The binder covers a mixed surface on a DksA C4-type domain-containing protein from Methylobacteriaceae: an acidic helical face, neighbouring strands bearing both kinds of charge, and loops with aromatic side chains.

Target sequence: MPEDWKDELRQRYAWAARTPLAVGEGWRALLADTFERLDAAIRSVPADANGMAFQCHDVKEKYGTLRIEMVPYVEEVEAICLDAENRSETVCDVCGSTGRVREGAWVMVRCDAHAKGLGA

Starting binder, a 92-residue minibinder: NNAEEVIEAMEEAIEKMIEILEENGDEDNLSEEEQKEFAGDFRIILRNLRKIADYPKYTKLRRLFRMFLREVDSDSPSLEKLKELLREVESV

Structure prediction before any mutation:
């Protein structure tokens, strides 16, 4: 329940070992699925011309949606990030049930139940 | 055709985002209403990128739009870089 799942992702994927995961628990399943897909893609793609291995630079919420930055930029890897970012528009960031973008004082993705919660 | 409409919507969203940044200097100065508009324009681009993801003929455009979104998400977006990306989009 605490941040254990974030630590598990960092331990499981060397390319995310130091990545901030500044997101709510509602995106746990989305991130786990996305990281598994990223790992598969990374294993099939050579390192960039400078010899740098893939690293996840950041995972955050901005203006309601998930943002994932992988470096270096590779189209196959970026397509996976883009898919996750699009999917996050309908996943409540508190509980993971179906939600939608809410535009109160702040932009966020919430289901009906969590759109009215304190501290949402 | 549907793809042309999708691309036009993304170009318009880029133009609006650039205009908002020009008027305010940076994202930190946006009013609540300007933030909602900026966020909405971002989402228009994000959603429409998905609609052209499977079309090889738009590979260059997809890359340019994605580079635009990444620059917007950076710690210190460069208005000059964003305008350069718009010019490249318009030239494709």
């Amino acid at each position: 329940m605490p941040e254990d799942w974030k630590d598990e992702l960092r331990q499981r994927y060397a390319w995310a070992a130091r990545t901030p995961l500044a997101v709510g628990e509602g995106w746990r399943a989305l991130l786990a699925d996305t990281f598994e897909r990223l790992d598969a893609a990374i294993r099939s793609v050579p390192a960039d011309a400078n010899g740098m291995a893939f690293q996840c630079h950041d995972v955050k919420e901005k203006y309601g949606t998930l943002r994932i930055e992988m470096v270096p930029y590779v189209e196959e890897v970026e397509a996976i990030c883009l898919d996750a970012e699009n999917r996050s528009e309908t996943v409540c960031d508190v509980c993971g049930s179906t939600g939608r973008v809410r535009e109160g004082a702040w932009v966020m993705v919430r289901c009906d139940a969590h759109a009215k919660g304190l501290g949402a | 055709n549907n793809a042309e409409e999708v691309i036009e919507a993304m170009e318009e969203a880029i133009e609006k985002m650039i205009e908002i940044l020009e008027e305010n200097g940076d994202e930190d100065n946006l009013s609540e209403e300007e933030q909602k508009e900026f966020a909405g324009d971002f989402r228009i681009i994000l959603r429409n990128l998905r609609k052209i993801a499977d079309y090889p003929k738009y590979t260059k455009l997809r890359r340019l739009f994605r580079m635009f979104l990444r620059e917007v998400d950076s710690d210190s977006p460069s208005l000059e870089k964003l305008k350069e990306l718009l010019r490249e989009v318009e030239s494709v």

All structures and gains or losses in binding here come from computation, unchecked by experiment. Each candidate makes its substitutions in the reference, the best design so far, and is compared with it.

## Candidate 1: A39->F

Binder A39, in helix 2, rests against target Y63. What does A39->F do?

Prediction: The candidate underperforms badly in silico. No reliable binding pose emerges, suggesting there is too little room here for a ring.

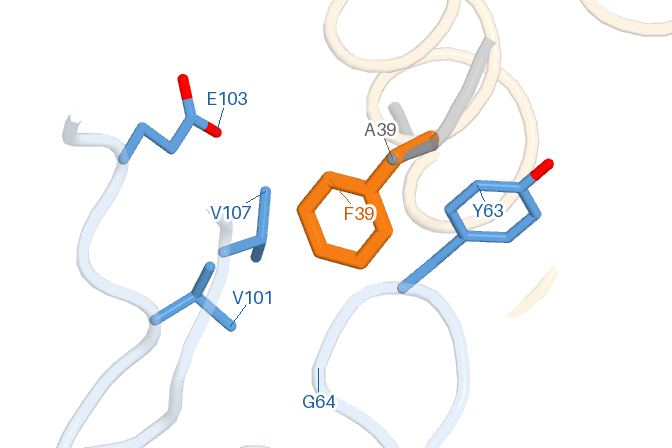
A39->F near target Y63 and V107, with the old side chain gray, the new one orange and target residues blue. Here and below, any dashes link polar atoms that lie close in one sampled model; some don't hold up in repeat predictions, and the text doesn't count them.

## Candidate 2: L46->A

In helix 2, binder L46 packs against target L82 and E85, and makes a backbone hydrogen bond to N86. How does L46->A fare?

Prediction: Expected binding is about the same. Alanine loses the packing but keeps the hydrogen bond, so leucine's bulk seems dispensable.

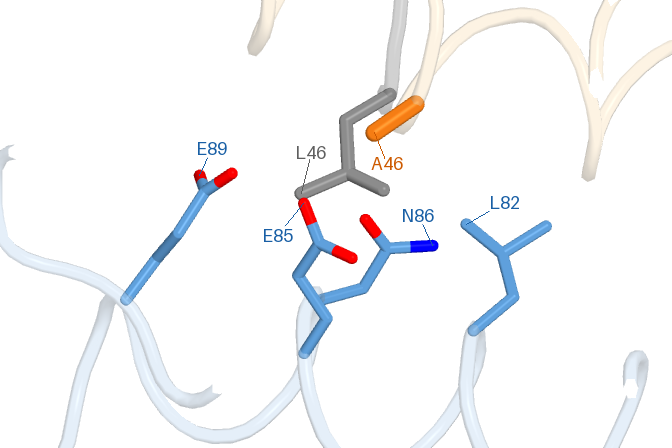
L46->A beside target L82, E85 and N86.

## Candidate 3: R66->Y

Binder R66, in helix 3, forms salt bridges with target E78 and E85 and touches L82. What follows from R66->Y?

Prediction: A weaker binder is expected. Tyrosine lies against target Y73 and L82, which apparently cannot make up for the lost charge pairing.

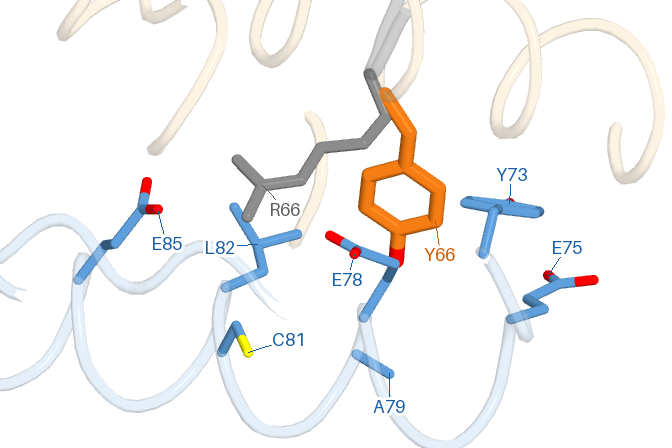
R66->Y among target Y73, E78, L82 and E85.

## Candidate 4: E27->F

Binder loop residue E27 pairs with target K62, and both touches and hydrogen-bonds to Y63. Does E27->F matter?

Prediction: The two designs tie in silico. Phenylalanine keeps only the Y63 packing, while binder D73 gains a backbone hydrogen bond to target K62, perhaps compensating.

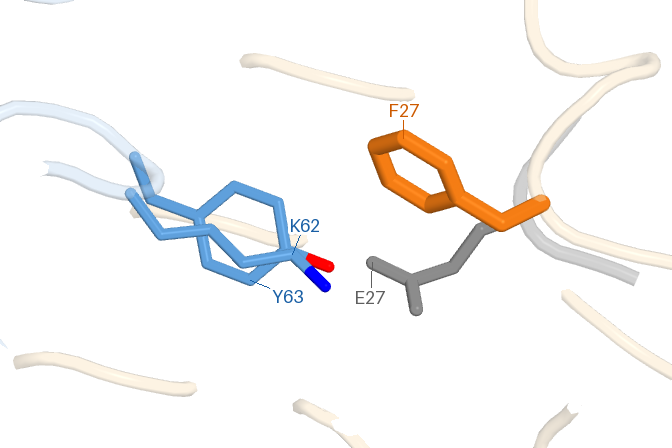
E27->F beside target K62 and Y63.

## Candidate 5: K83->R

Binder K83, in helix 4, has no lasting contact with the target. What comes of K83->R?

Prediction: It underperforms in silico. Arginine makes no steady contact either, but binder R66 trades target E78 and E85 for E75, and binder L49 leaves target L82. Why a remote substitution would cause this is unclear.

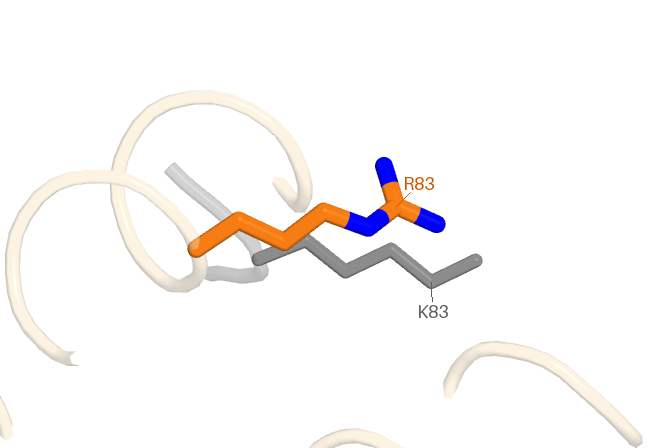
K83->R, with no target residue near enough to draw.

## Candidate 6: D73->E

In helix 3, binder D73 lies against target R67, forms a salt bridge with it, and makes a backbone hydrogen bond to K60. What about D73->E?

Prediction: This is expected to be a much weaker binder, and it has no dependable pose. The charge is unchanged, so the extra length may be at fault.

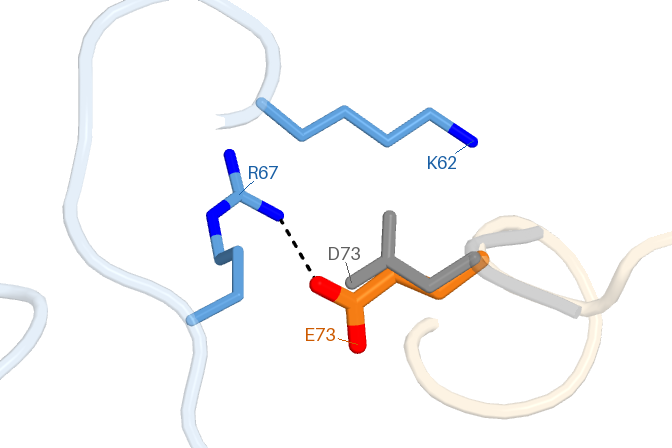
D73->E near target K62 and R67.

## Candidate 7: L46->H

Binder L46 sits against target L82, E85 and N86. How does L46->H compare?

Prediction: It underperforms by a wide margin in silico, and cannot be placed with confidence. Since alanine is tolerated, the likely trouble is fitting a rigid, polar ring here.

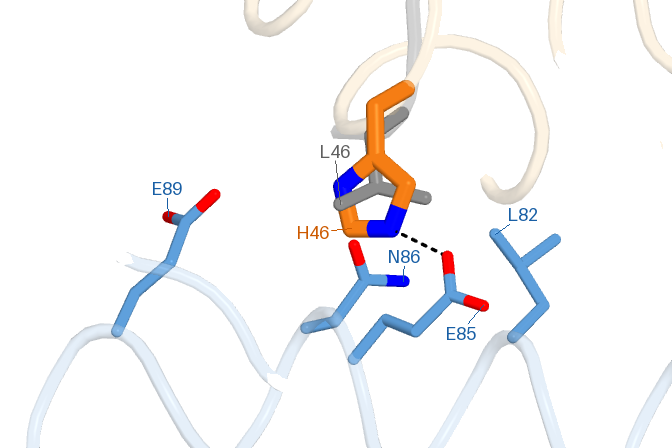
L46->H facing target L82, E85 and N86.

## Candidate 8: F42->Y

Binder F42, in helix 2, leans on target R67. What does F42->Y change?

Prediction: Modelled binding barely moves. Tyrosine keeps R67 and adds packing and a hydrogen bond to target E85. Salt bridges rearrange elsewhere, and binder F38 leaves target Y63, so gains and losses may cancel.

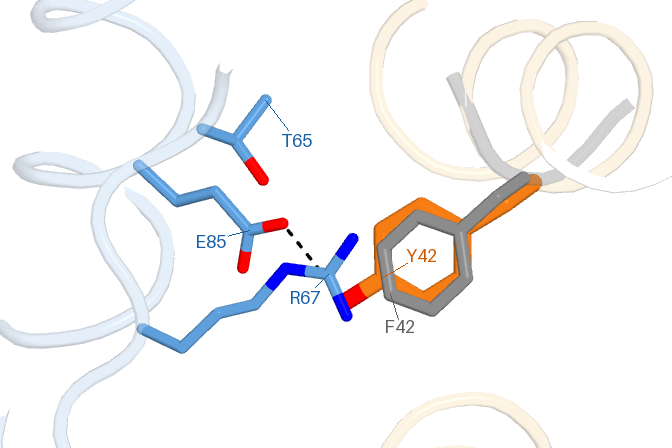
F42->Y near target R67 and E85.

## Candidate 9: F42->K

F42->K puts a positive charge in place of the binder ring that touches target R67. What is the result?

Prediction: The candidate is level with the reference in silico. Lysine finds no steady partner and the binder adopts a different pose, so the tie says little about lysine in the original arrangement.

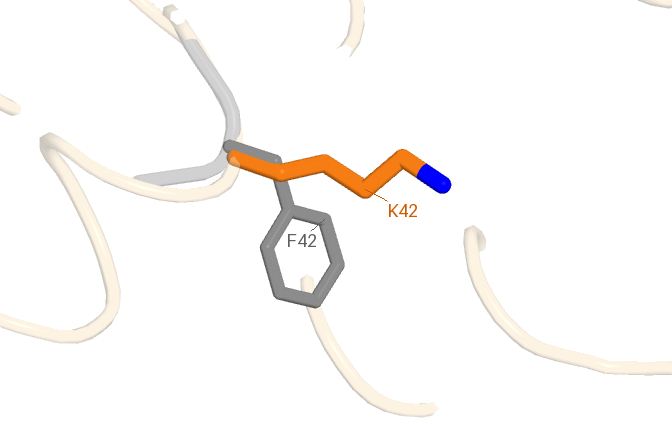
F42->K, with the old binder laid onto the new pose and no target residue close enough to draw.

## Candidate 10: E27->M and V72->D

Binder E27 engages target K62 and Y63, while binder V72, in helix 3, only grazes K62. How do E27->M and V72->D fare together?

Prediction: Far weaker binding is expected. No trustworthy pose is found, and the effects of the two substitutions cannot be separated.

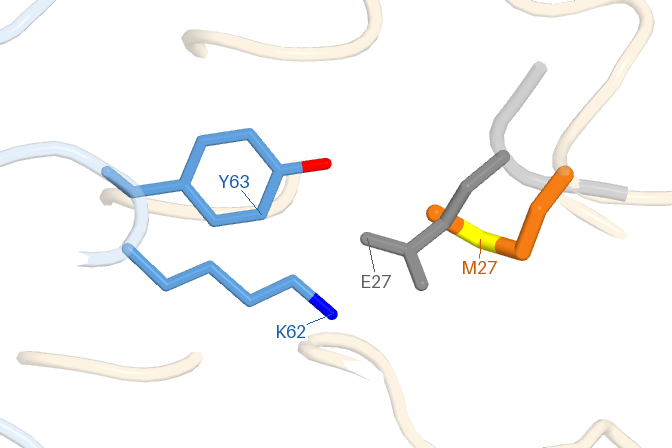
E27->M near target K62 and Y63, with the variant laid onto the earlier design's pose.

## Candidate 11: R70->Y

Binder R70, in helix 3, forms a salt bridge with target E78. Where does R70->Y lead?

Prediction: It outperforms in silico and becomes the reference. Tyrosine packs against target E69 and E78 and hydrogen-bonds to E78, probably helping by covering more surface while retaining a polar link.

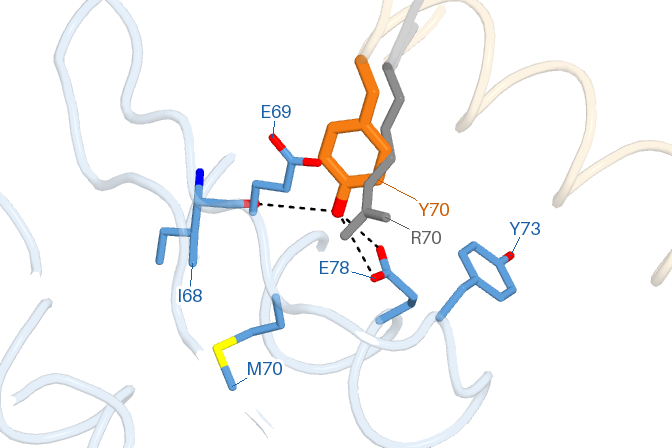
R70->Y beside target E69 and E78.

## Candidate 12: K36->Q

Binder K36, in helix 2, touches target E103 and hydrogen-bonds to the backbone of E103 and G104. Does K36->Q make a difference?

Prediction: No real change in binding is expected. Glutamine keeps the E103 packing and the G104 bond, so the charge appears optional.

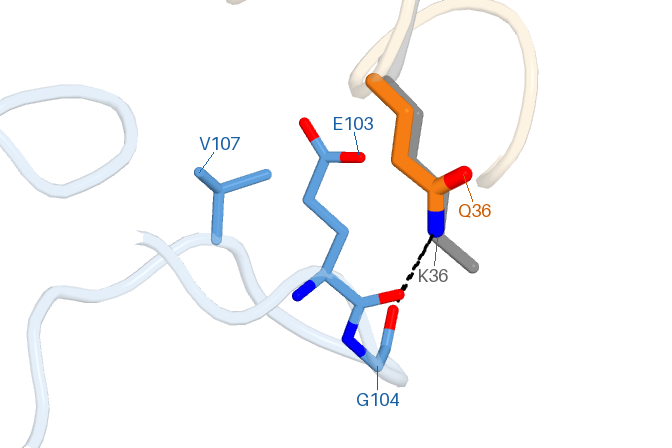
K36->Q next to target E103 and G104.

## Candidate 13: D73->T

Binder D73 now has salt bridges to target K62 and R67, alongside its backbone bond to K60. What happens with D73->T?

Prediction: The candidate matches the reference in silico. Threonine gives up the salt bridges, keeps the K60 bond and packs against target K62 and Y63. Given the glutamate result, a short side chain may matter more than charge.

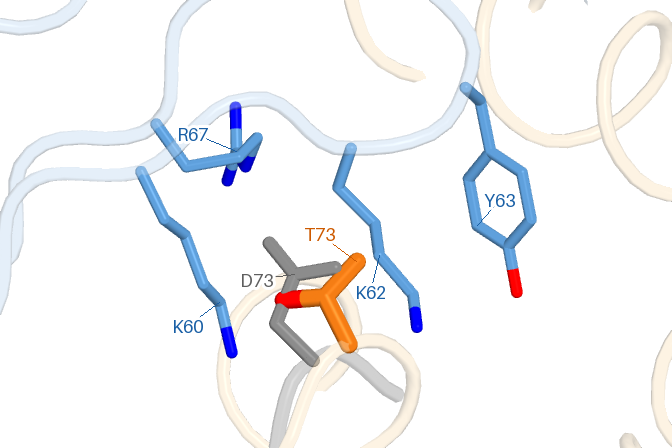
D73->T among target K60, K62, Y63 and R67.

## Candidate 14: F38->M

In helix 2, binder F38 packs against target Y63. How does F38->M do?

Prediction: A stronger binder is expected, and it becomes the reference. Methionine touches the same tyrosine, while binder D73 loses its salt bridge to target K62. A flexible chain may fit better, but the contacts do not explain the gain.

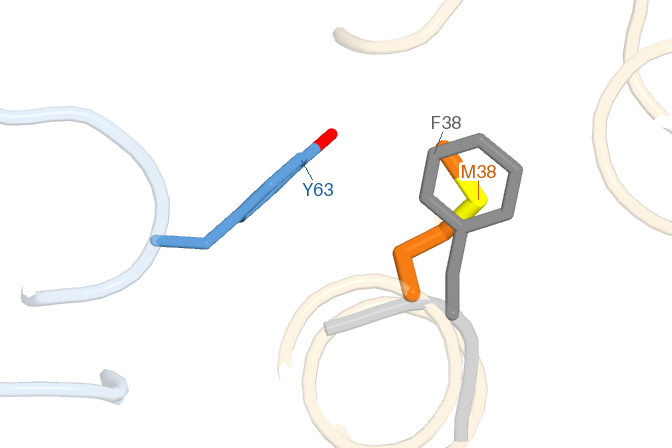
F38->M against target Y63.

## Candidate 15: E27->R

Binder E27 still pairs with target K62. What does reversing its charge with E27->R do?

Prediction: The candidate underperforms in silico. Arginine holds no steady contact, and binder K36 loses its bond to the backbone of target E103. As neutral phenylalanine is tolerated, repulsion from K62 is a plausible cause.

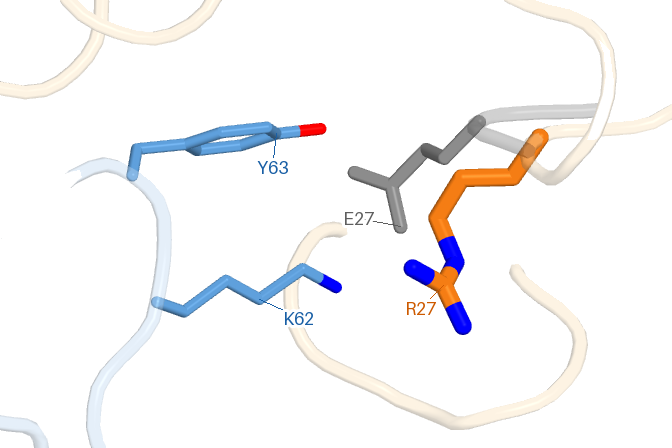
E27->R near target K62 and Y63.

## Candidate 16: A53->W

Binder A53, in helix 2, makes no steady target contact. What is the effect of A53->W?

Prediction: This candidate is expected to bind more strongly and takes over as the reference. Tryptophan lies against target Y73, E75, E78, A79 and L82 and hydrogen-bonds to the E75 backbone. It likely fills space that alanine leaves empty.

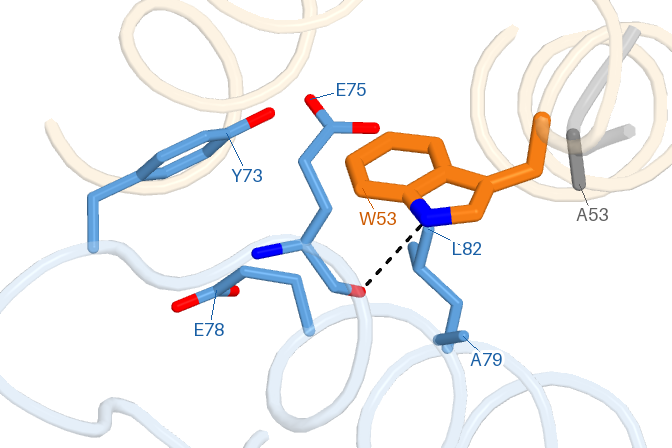
A53->W among target Y73, E75, E78, A79 and L82.

## Candidate 17: G40->R and R62->A

Binder G40, in helix 2, has no lasting partner, while binder R62, in helix 3, touches and pairs with target E75. What do G40->R and R62->A do together?

Prediction: The pair outperforms in silico and is carried forward. Binder R40 forms a salt bridge with target E103, while binder A62 loses E75 and just brushes Y73. The new bridge may help, but neither substitution is tested alone.

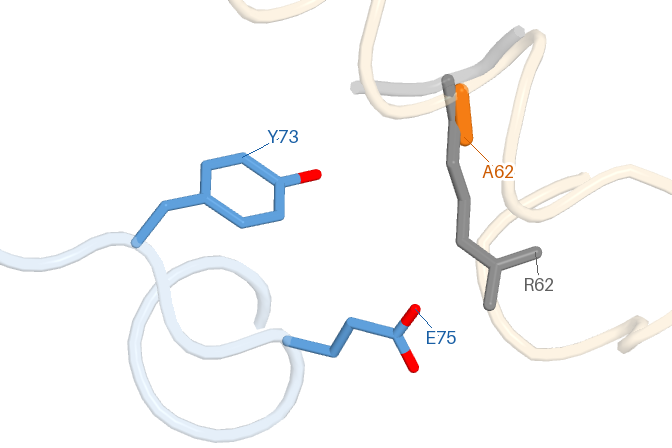
R62->A near target Y73 and E75.

## Candidate 18: Q35->Y

Binder Q35, in helix 2, lightly contacts target Y63 and W106. How does Q35->Y turn out?

Prediction: Expected binding is weaker. Tyrosine packs against target Y63, W106 and V107, but binder F42, L46 and L49 lose their packing with target R67, N86 and L82, respectively. The ring may shift the helix at the centre's expense.

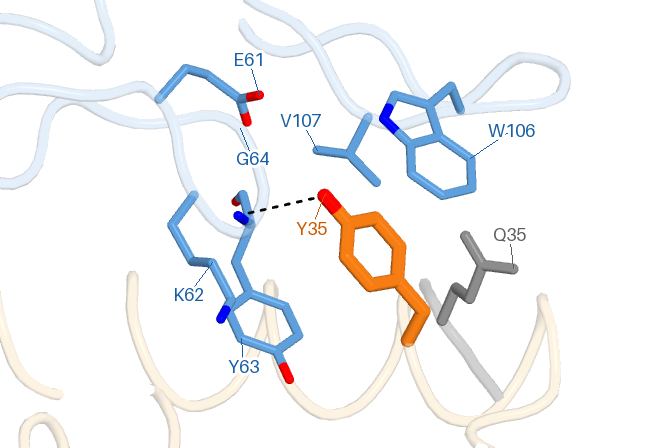
Q35->Y among target Y63, W106 and V107.

## What this target wants

The best design is candidate 17, carrying F38->M, G40->R, R62->A, A53->W and R70->Y. It far outperforms the starting binder in silico, with a confidently modelled interface.

Final sequence: NNAEEVIEAMEEAIEKMIEILEENGDEDNLSEEEQKEMARDFRIILRNLRKIWDYPKYTKLARLFRMFLYEVDSDSPSLEKLKELLREVESV

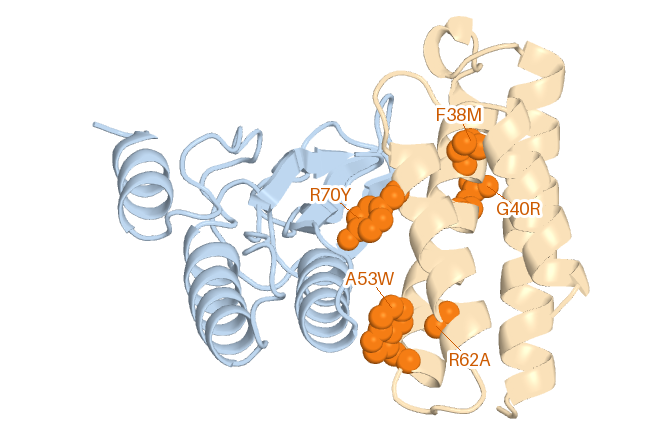
The final complex, with the target pale blue, the binder pale orange and side chains that differ from the start as orange spheres.

Binder helices 2 and 3 carry the interface. Against the target's acidic helix, the predictions favor tryptophan at binder position 53, tyrosine at 70 and arginine at 66. Binder R43, R47 and R50 also pair with target E103, E89 and D83, though none is varied. Arginine at 40 and alanine at 62 are supported only as a pair.

Near target Y63, the predictions favor methionine at binder position 38 and a small residue at 39. Position 73 suits a short side chain, aspartate or threonine. Positions 36 and 42 allow some variety, and 46 accepts leucine or alanine.

The results argue against phenylalanine at binder position 39, histidine at 46, glutamate at 73, tyrosine at 35 or 66, arginine at 27 or 83, and E27->M combined with V72->D. Added bulk seems most useful where it fills open space and leaves existing contacts in place.